Biochemist: The target is holo-[acyl-carrier-protein] synthase from Clostridia, and the binder is a 74-residue minibinder.

Target sequence: MRILNGIDIIRISRIKNIIEKFGDKFINRVFLPNEIKYCESRGNKAIHYAVRIAAKEAVAKALGTGISKDISWKDIEVVNNDTGKPEVILHNEAKNVLKRMGGYDVSLSLSHEGNNAVAQVIILIKS

Starting design: NRELEEEEERIIRELSALFNMSRALVRFQVEQVLDPDDPEEARNIAQFLRQFSTDQRRAGRILARLLALHARMQ

Here is the predicted structure of the unmutated complex.
């Protein structure tokens, strides 16, 4: 069994400024409909968008690909389970990369403090 | 053209490092700013460069390289 990981930290104000300047051009490039619905339902939506960008970047790091022409932000979806815990769903080429490396579990943790949003990802790989 | 794409990636990495921002976020912003058909391009570039407080001249030189590269890719 192998472990791969990724971590990313993003300034929330930077994401807020990008969203203010580019609006739906940015939002629709990065997020899937259910992510948008969740973030727009929250009182401080910039925090929720920022942690999701951090999560997408962290997953892409753990996969070894980064966000690229082959793996987009939209191929990595953050959802909340029945207890409100954030989880990852991989789509398209991101899902194929995970399968090819023998990945069978992706664990996500999100946090924020002050102007910082952080995401940590661990991927378990079958031996 | 693979050679031009590799040069573009190097330039994006330089901006990413200077910005301390992911390459994907840098690429998104550059795509919105560098539009030769937009009469407001110069103003958009100036606004983009203001994010680099003490490094605006360096950022401007790097962005000029990307503009020149994109002209060659047409």
């Amino acid at each position: 069994m192998r472990i791969l990981n990724g971590i990313d930290i993003i300034r929330i104000s930077r994401i807020k400024n990008i969203i203010e300047k580019f609006g739906d051009k940015f939002i629709n490039r990065v997020f899937l409909p259910n992510e948008i619905k969740y973030c727009e339902s929250r009182g401080n939506k910039a925090i929720h968008y920022a942690v999701r960008i951090a999560a997408k970047e962290a997953v892409a790091k753990a996969l070894g690909t980064g966000i690229s022409k082959d793996i987009s932000w939209k191929d990595i979806e953050v959802v909340n389970n029945d207890t409100g815990k954030p989880e990852v769903i991989l789509h398209n080429e991101a899902k194929n990369v995970l399968k090819r490396m023998g990945g069978y579990d992706v664990s996500l943790s999100l946090s924020h403090e002050g102007n910082n949003a952080v995401a940590q990802v661990i991927i378990l790989i079958k031996s | 053209n693979r050679e031009l794409e590799e040069e573009e990636e190097r330039i994006i990495r330089e901006l990413s490092a200077l910005f301390n921002m992911s390459r994907a976020l840098v690429r998104f912003q550059v795509e919105q700013v560098l539009d030769p058909d937009d009469p407001e391009e110069a103003r958009n570039i100036a606004q983009f460069l203001r994010q680099f407080s003490t490094d605006q001249r360096r950022a401007g030189r790097i962005l000029a390289r990307l503009l020149a590269l994109h002209a060659r890719m047409q």

How does it sit?

Structural biologist: The structures, and every call on whether binding rises, falls or holds, are computed rather than measured. The binder leads with helix 2. Its A24 rests on target I67 and W73, L25 on target F26 and W73, and F28 across target F22, K25, F26 and R29. Binder Q29 meets target I18, Q32 meets target F22, and E31 forms a salt bridge with target R29. Just before that helix, binder S22 hydrogen-bonds to target E57, while F19, N20 and M21 gather around target R14.

Biochemist: With that as the parent, suppose we introduce F19->I. What happens to binding?

Structural biologist: Predicted binding drops sharply. Binder F19, in helix 1, makes a backbone hydrogen bond to target R14, and the mutant has no reliable docking position. Isoleucine retains the backbone groups, so that contact alone doesn't explain the loss.

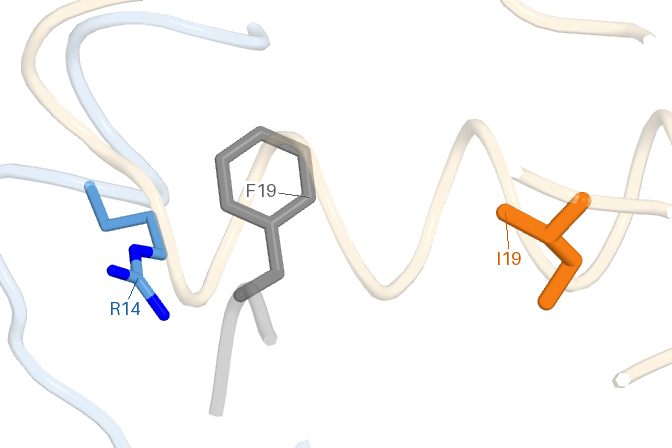
F19->I overlaid on the parent's pose near target R14, with the old side chain gray, the new one orange and target residues blue. Here and below, any dashes link polar atoms that lie close in one sampled model; the text counts only contacts that most of the models share.

Biochemist: Verdict on A24->V with L25->F?

Structural biologist: Strongly detrimental, by prediction. Both helix 2 positions lie against target W73 in the parent, and the mutant cannot be placed with confidence. Two larger side chains may crowd this hydrophobic patch, though their effects can't be separated here.

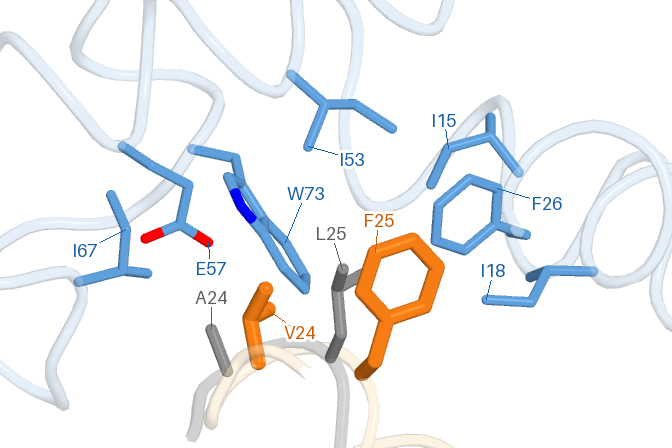
A24->V and L25->F overlaid on the parent's pose, with target residues including F26, I67 and W73.

Biochemist: Would E31->M hurt how this binder sticks?

Structural biologist: Yes, it's predicted to hurt badly. Methionine has no charge to sustain the salt bridge to target R29, which may be why no convincing complex emerges.

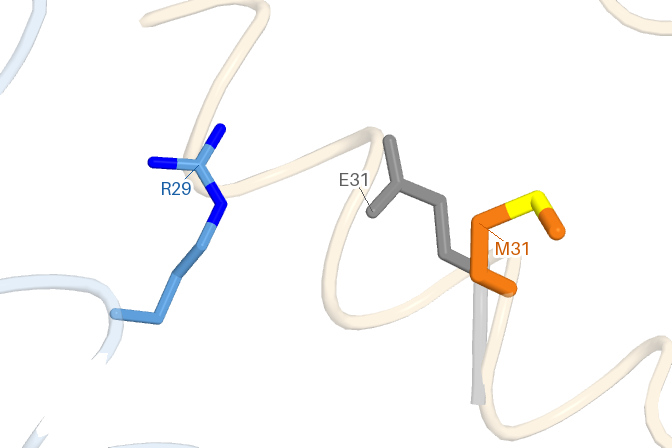
E31->M beside target R29.

Biochemist: Stronger or weaker with F19->W and E31->I?

Structural biologist: Much weaker in the model, with no dependable pose. The mutant adds bulk near target R14 and again removes the acid facing target R29. Either change could be responsible.

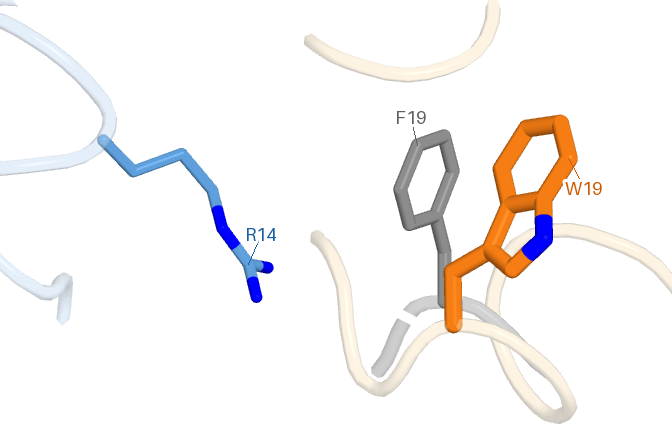
F19->W beside target R14.

Biochemist: What happens if M21->K and Q47->H go in together?

Structural biologist: Binding is expected to fall steeply. The binder's loop residue M21 leans on target R14, while Q47, in helix 3, only grazes target K21. Lysine beside arginine could be repulsive, but the mutant's placement is too uncertain to confirm that, and histidine may contribute.

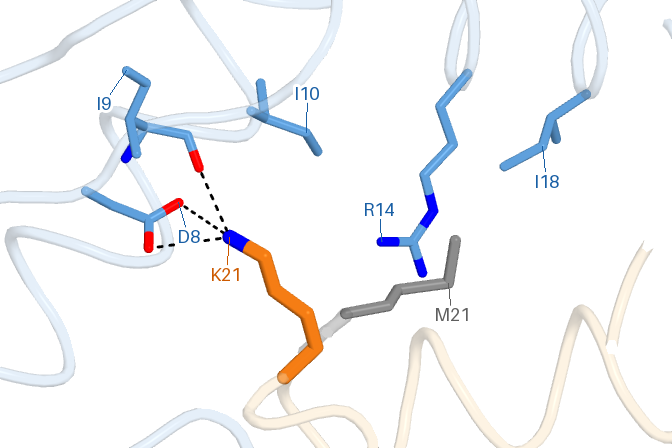
M21->K with target D8, I9, I10, R14 and I18.

Biochemist: Your verdict on N20->F plus F28->Y?

Structural biologist: Computed to be very detrimental. Binder N20 makes a backbone hydrogen bond from the loop to target R14, and F28 nestles against target F22 and F26. No trustworthy pose remains. Phenylalanine may suit the turn poorly, or tyrosine's hydroxyl may be hard to bury.

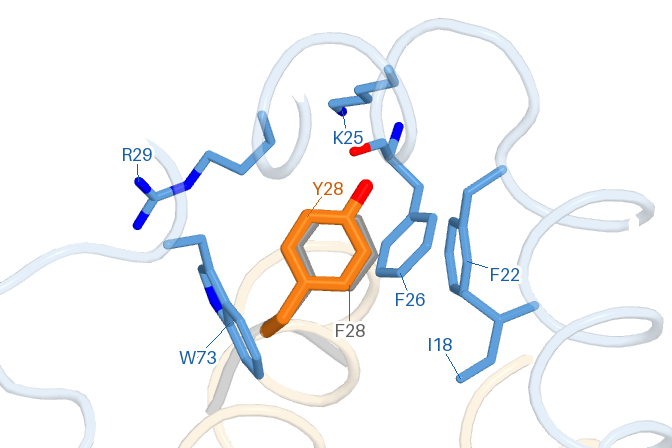
F28->Y among target I18, F22, K25, F26, R29 and W73.

Biochemist: Would L25->E with Q29->M harm binding?

Structural biologist: Yes, the predicted harm is large, and the docking becomes uncertain. In the parent, L25 touches target F26 and W73, and Q29 touches target I18. A carboxylate against those aromatic rings is a plausible cost, although this pair doesn't isolate it.

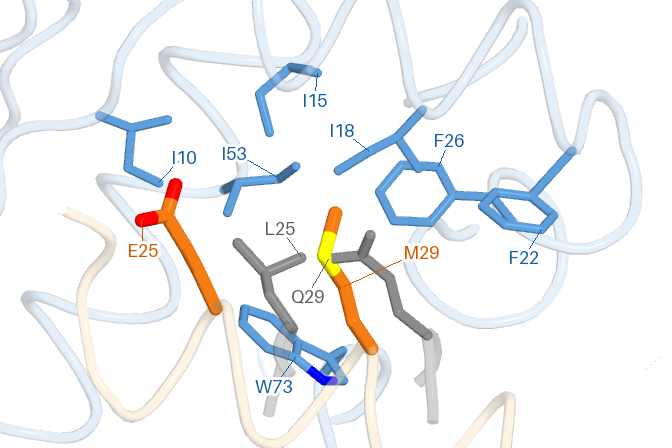
L25->E and Q29->M with target residues including I18, F22, F26 and W73.

Biochemist: Pick the word for Q32->K: stronger or weaker?

Structural biologist: Weaker, by a wide predicted margin. Binder Q32 lies on target F22, whereas the mutant finds no clear placement. With target K25 and R29 nearby, charge repulsion is a reasonable guess.

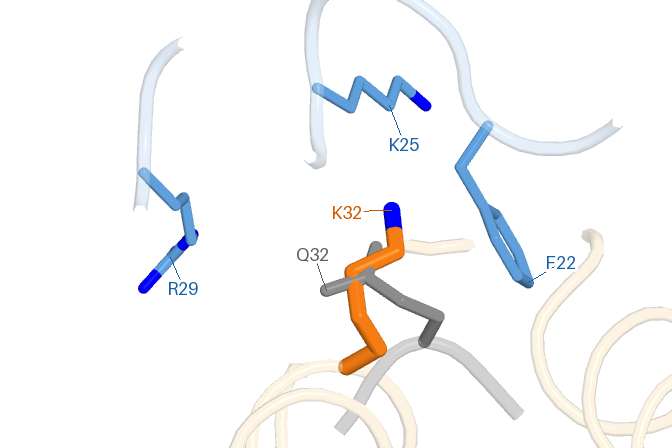
Q32->K near target F22, K25 and R29.

Biochemist: Say we introduce S53->A. What does binding do?

Structural biologist: Predicted binding increases greatly, and this mutant becomes the parent. Neither serine nor alanine at this loop position makes steady contact with the target. Elsewhere, binder D37 gains a salt bridge to target K25, I45 reaches target F22 and F48 reaches target N17, while M21 leaves target R14. Alanine may help helix 3 settle against the target, an indirect effect I can only infer.

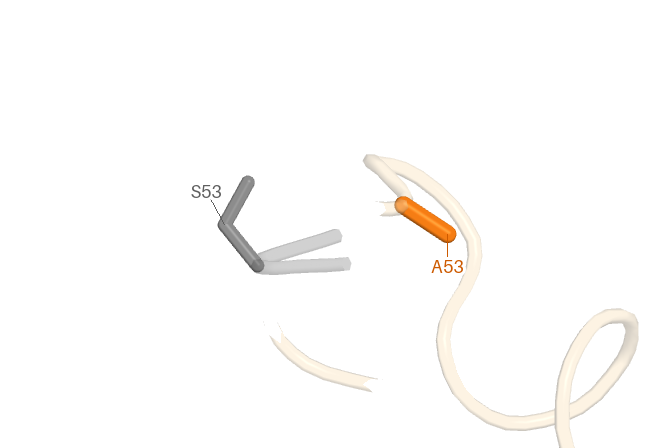
S53->A with the earlier binder overlaid on the new pose and no target residue close enough to draw.

Biochemist: Verdict on Q32->E in this parent?

Structural biologist: Heavily detrimental, the prediction says. Glutamine touches target F22 and hydrogen-bonds to target K25; glutamate stays on that ring and forms salt bridges with target K25 and R29. Binder M21 returns to target R14, but the newly gained contacts of binder D37, I45 and F48 disappear. Those losses may outweigh the local charge pairing.

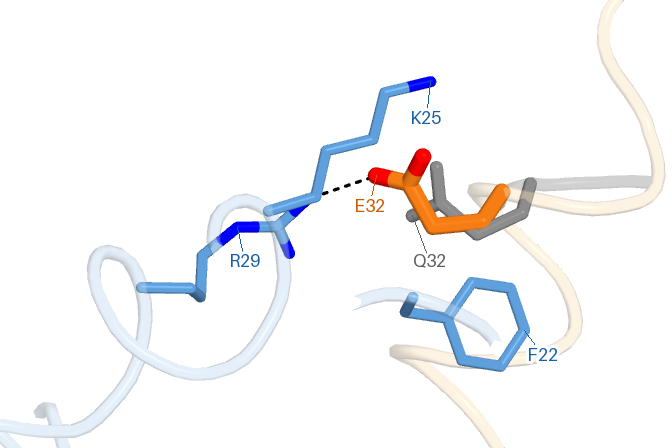
Q32->E near target F22, K25 and R29.

Biochemist: Would F19->H with E41->D weaken its hold?

Structural biologist: Yes, severely, as modelled. Binder F19 has its backbone bond to target R14, and E41, in helix 3, just brushes target K21. The mutant gives no credible pose, and those contacts don't reveal why.

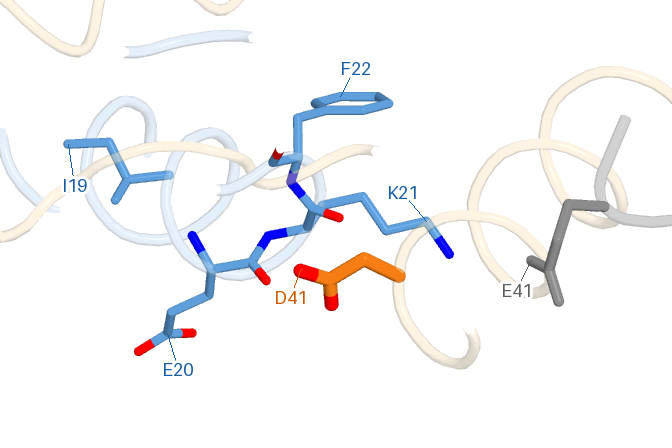
E41->D overlaid on the parent's pose near target I19, E20, K21 and F22.

Biochemist: And A24->V alone, stronger or weaker?

Structural biologist: Predicted to be much weaker. Valine keeps target W73 but trades target I67 for V30, I53 and E57, and the binder shifts. Binder S22 loses its hydrogen bond to target E57, L25 moves from target W73 to R14 and I15, and Q29 leaves target F22. The site seems too tight to take a branched side chain without displacing the helix.

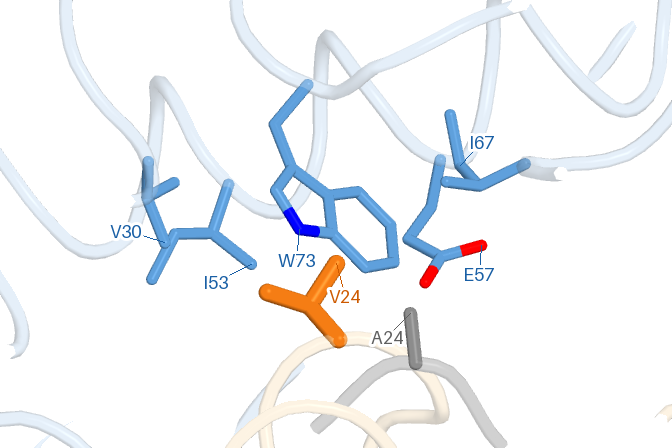
A24->V among target V30, I53, E57, I67 and W73.

Biochemist: What happens to binding with Q29->M and Q32->E together?

Structural biologist: It is predicted to rise substantially, so both join S53->A in the parent. Binder M29 touches target I18 and F22, as glutamine does. Binder E32 lies against target F22 and K25, with a salt bridge replacing the hydrogen bond to that lysine, and M21 regains target R14. Since Q32->E alone fares badly, methionine makes the difference in this background, probably by matching the hydrophobic surface better than an amide. Whether it needs the glutamate is unknown.

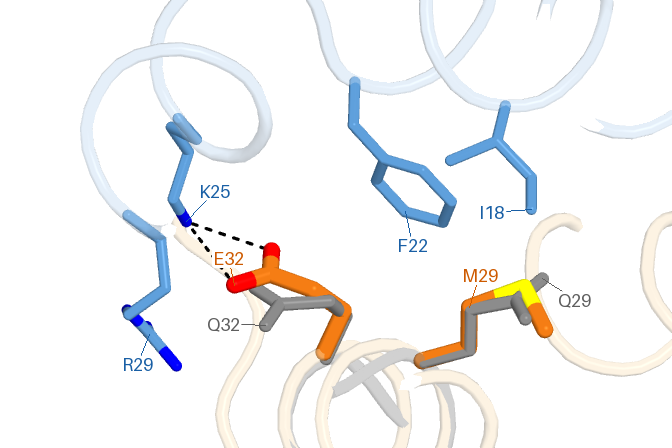
Q29->M and Q32->E with target I18, F22, K25 and R29.

Biochemist: What's the verdict on E32->D?

Structural biologist: Detrimental, as computed. Aspartate keeps the salt bridge to target K25 but no longer packs against it or target F22. Binder L25 also swaps target W73 for I18. New salt bridges, from binder E31 to target K25 and binder E41 to target K21, apparently don't compensate. Glutamate's extra methylene may let it pack and pair charges at once.

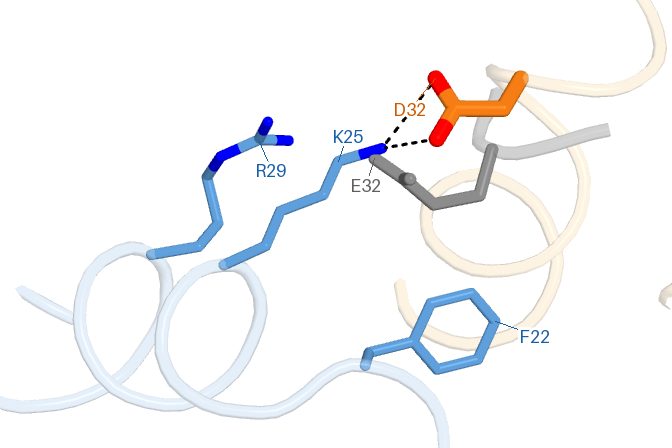
E32->D near target F22, K25 and R29.

Biochemist: Would A24->S with E41->V hurt?

Structural biologist: Yes, a large loss is expected. Serine keeps target I67 and W73 and adds a hydrogen bond to target E57, while valine gives up the faint contact with target K21. Binder V33 gains target F22 and F52 gains target N17, but I45 and F48 both leave target F22, and F48 also leaves target N17. Burying a hydroxyl or disturbing helix 3 could each be costly.

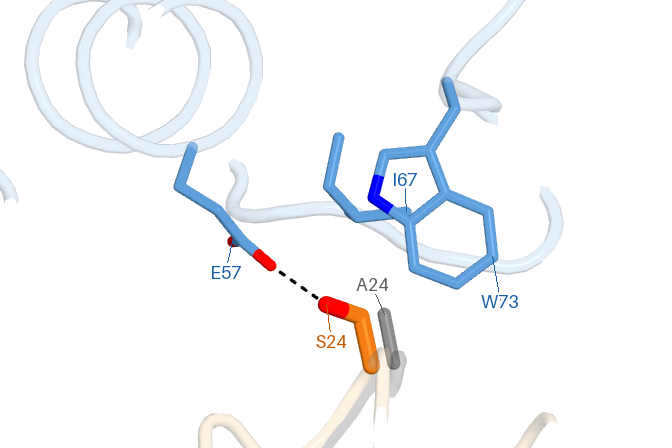
A24->S beside target E57, I67 and W73.

Biochemist: Stronger or weaker for F28->A plus E31->P?

Structural biologist: Far weaker, by prediction, with no well-defined complex. Alanine removes the ring spanning target F22, K25, F26 and R29. Proline removes the salt bridge to target R29 and may kink helix 2. Their shares of the loss are unresolved.

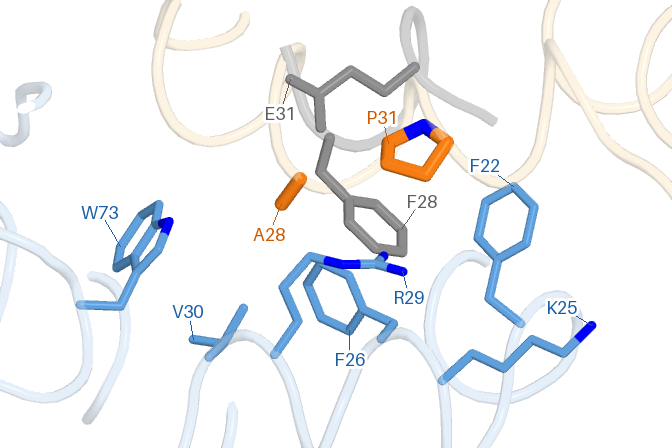
F28->A and E31->P with target residues including F22, K25, F26 and R29.

Biochemist: If R23->P goes in, what happens?

Structural biologist: Predicted binding stays about level, and the parent is kept. Neither side chain has a lasting target contact. This position is at the start of helix 2, where proline is generally easier to accommodate than in mid-helix.

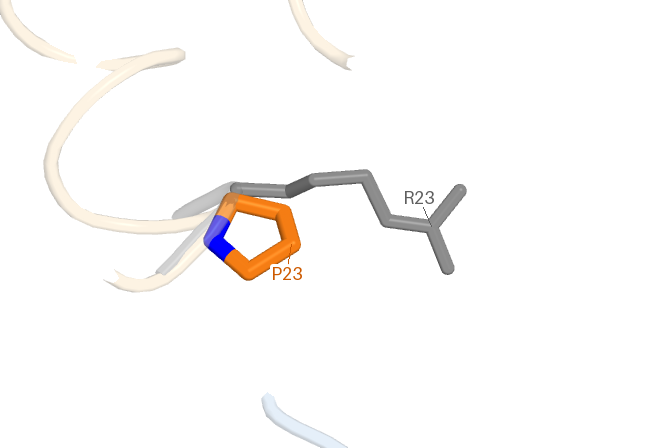
R23->P, with no target residue near enough to show.

Biochemist: Verdict on F52->K?

Structural biologist: Strongly detrimental in the model. Binder F52, in helix 3, lies against target R14 and I18 and makes a backbone hydrogen bond to that arginine; lysine merely skims target N17. Binder F48 also loses target F22, and Q51 its hydrogen bond to target N17, although E32 gains a salt bridge to target R29. The ring probably anchors this end of the helix in a way a flexible, positive side chain cannot.

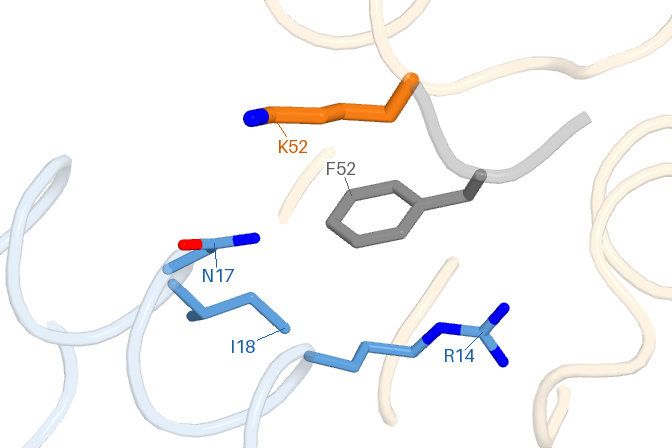
F52->K near target R14, N17 and I18.

Biochemist: Which design comes out best overall?

Structural biologist: The one carrying S53->A, Q29->M and Q32->E. It is predicted to bind far better than the start, with a confidently modelled interface.

Final design: NRELEEEEERIIRELSALFNMSRALVRFMVEEVLDPDDPEEARNIAQFLRQFATDQRRAGRILARLLALHARMQ

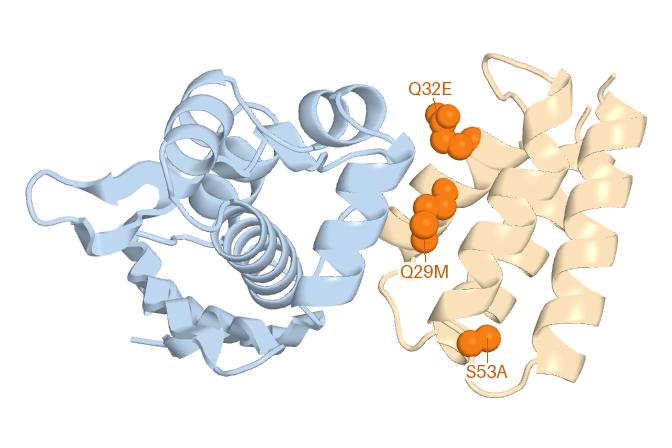
The whole final complex, with the target pale blue, the binder pale orange and side chains that differ from the start as orange spheres.

Biochemist: So what does this target want from a binder?

Structural biologist: The predictions favor a closely fitted hydrophobic face on helix 2: small A24 against target I67 and W73, L25 against target F26 and W73, aromatic F28 against target F22 and F26, and M29 over target I18 and F22. Acids border that face, with binder E31 pairing with target R29, and E32 and D37 with target K25. At binder position 32, glutamate is favored over aspartate, but it appears in an improved design only alongside M29.

Helix 3 adds I45, F48 and F52 along the target's R14 to F22 stretch, apparently helped by binder A53 outside the interface. Binder F19 and M21 hold target R14, while S22 and Q51 hydrogen-bond to target E57 and N17 respectively.

On the binder, the predictions argue against isoleucine at 19, valine at 24, losing the acid at 31, and lysine at 32 or 52. Replacing L25 or F28 also looks risky, though that evidence comes only from paired substitutions. Extra salt bridges or hydrogen bonds are not favored where they come at the expense of existing packing on target F22 and W73.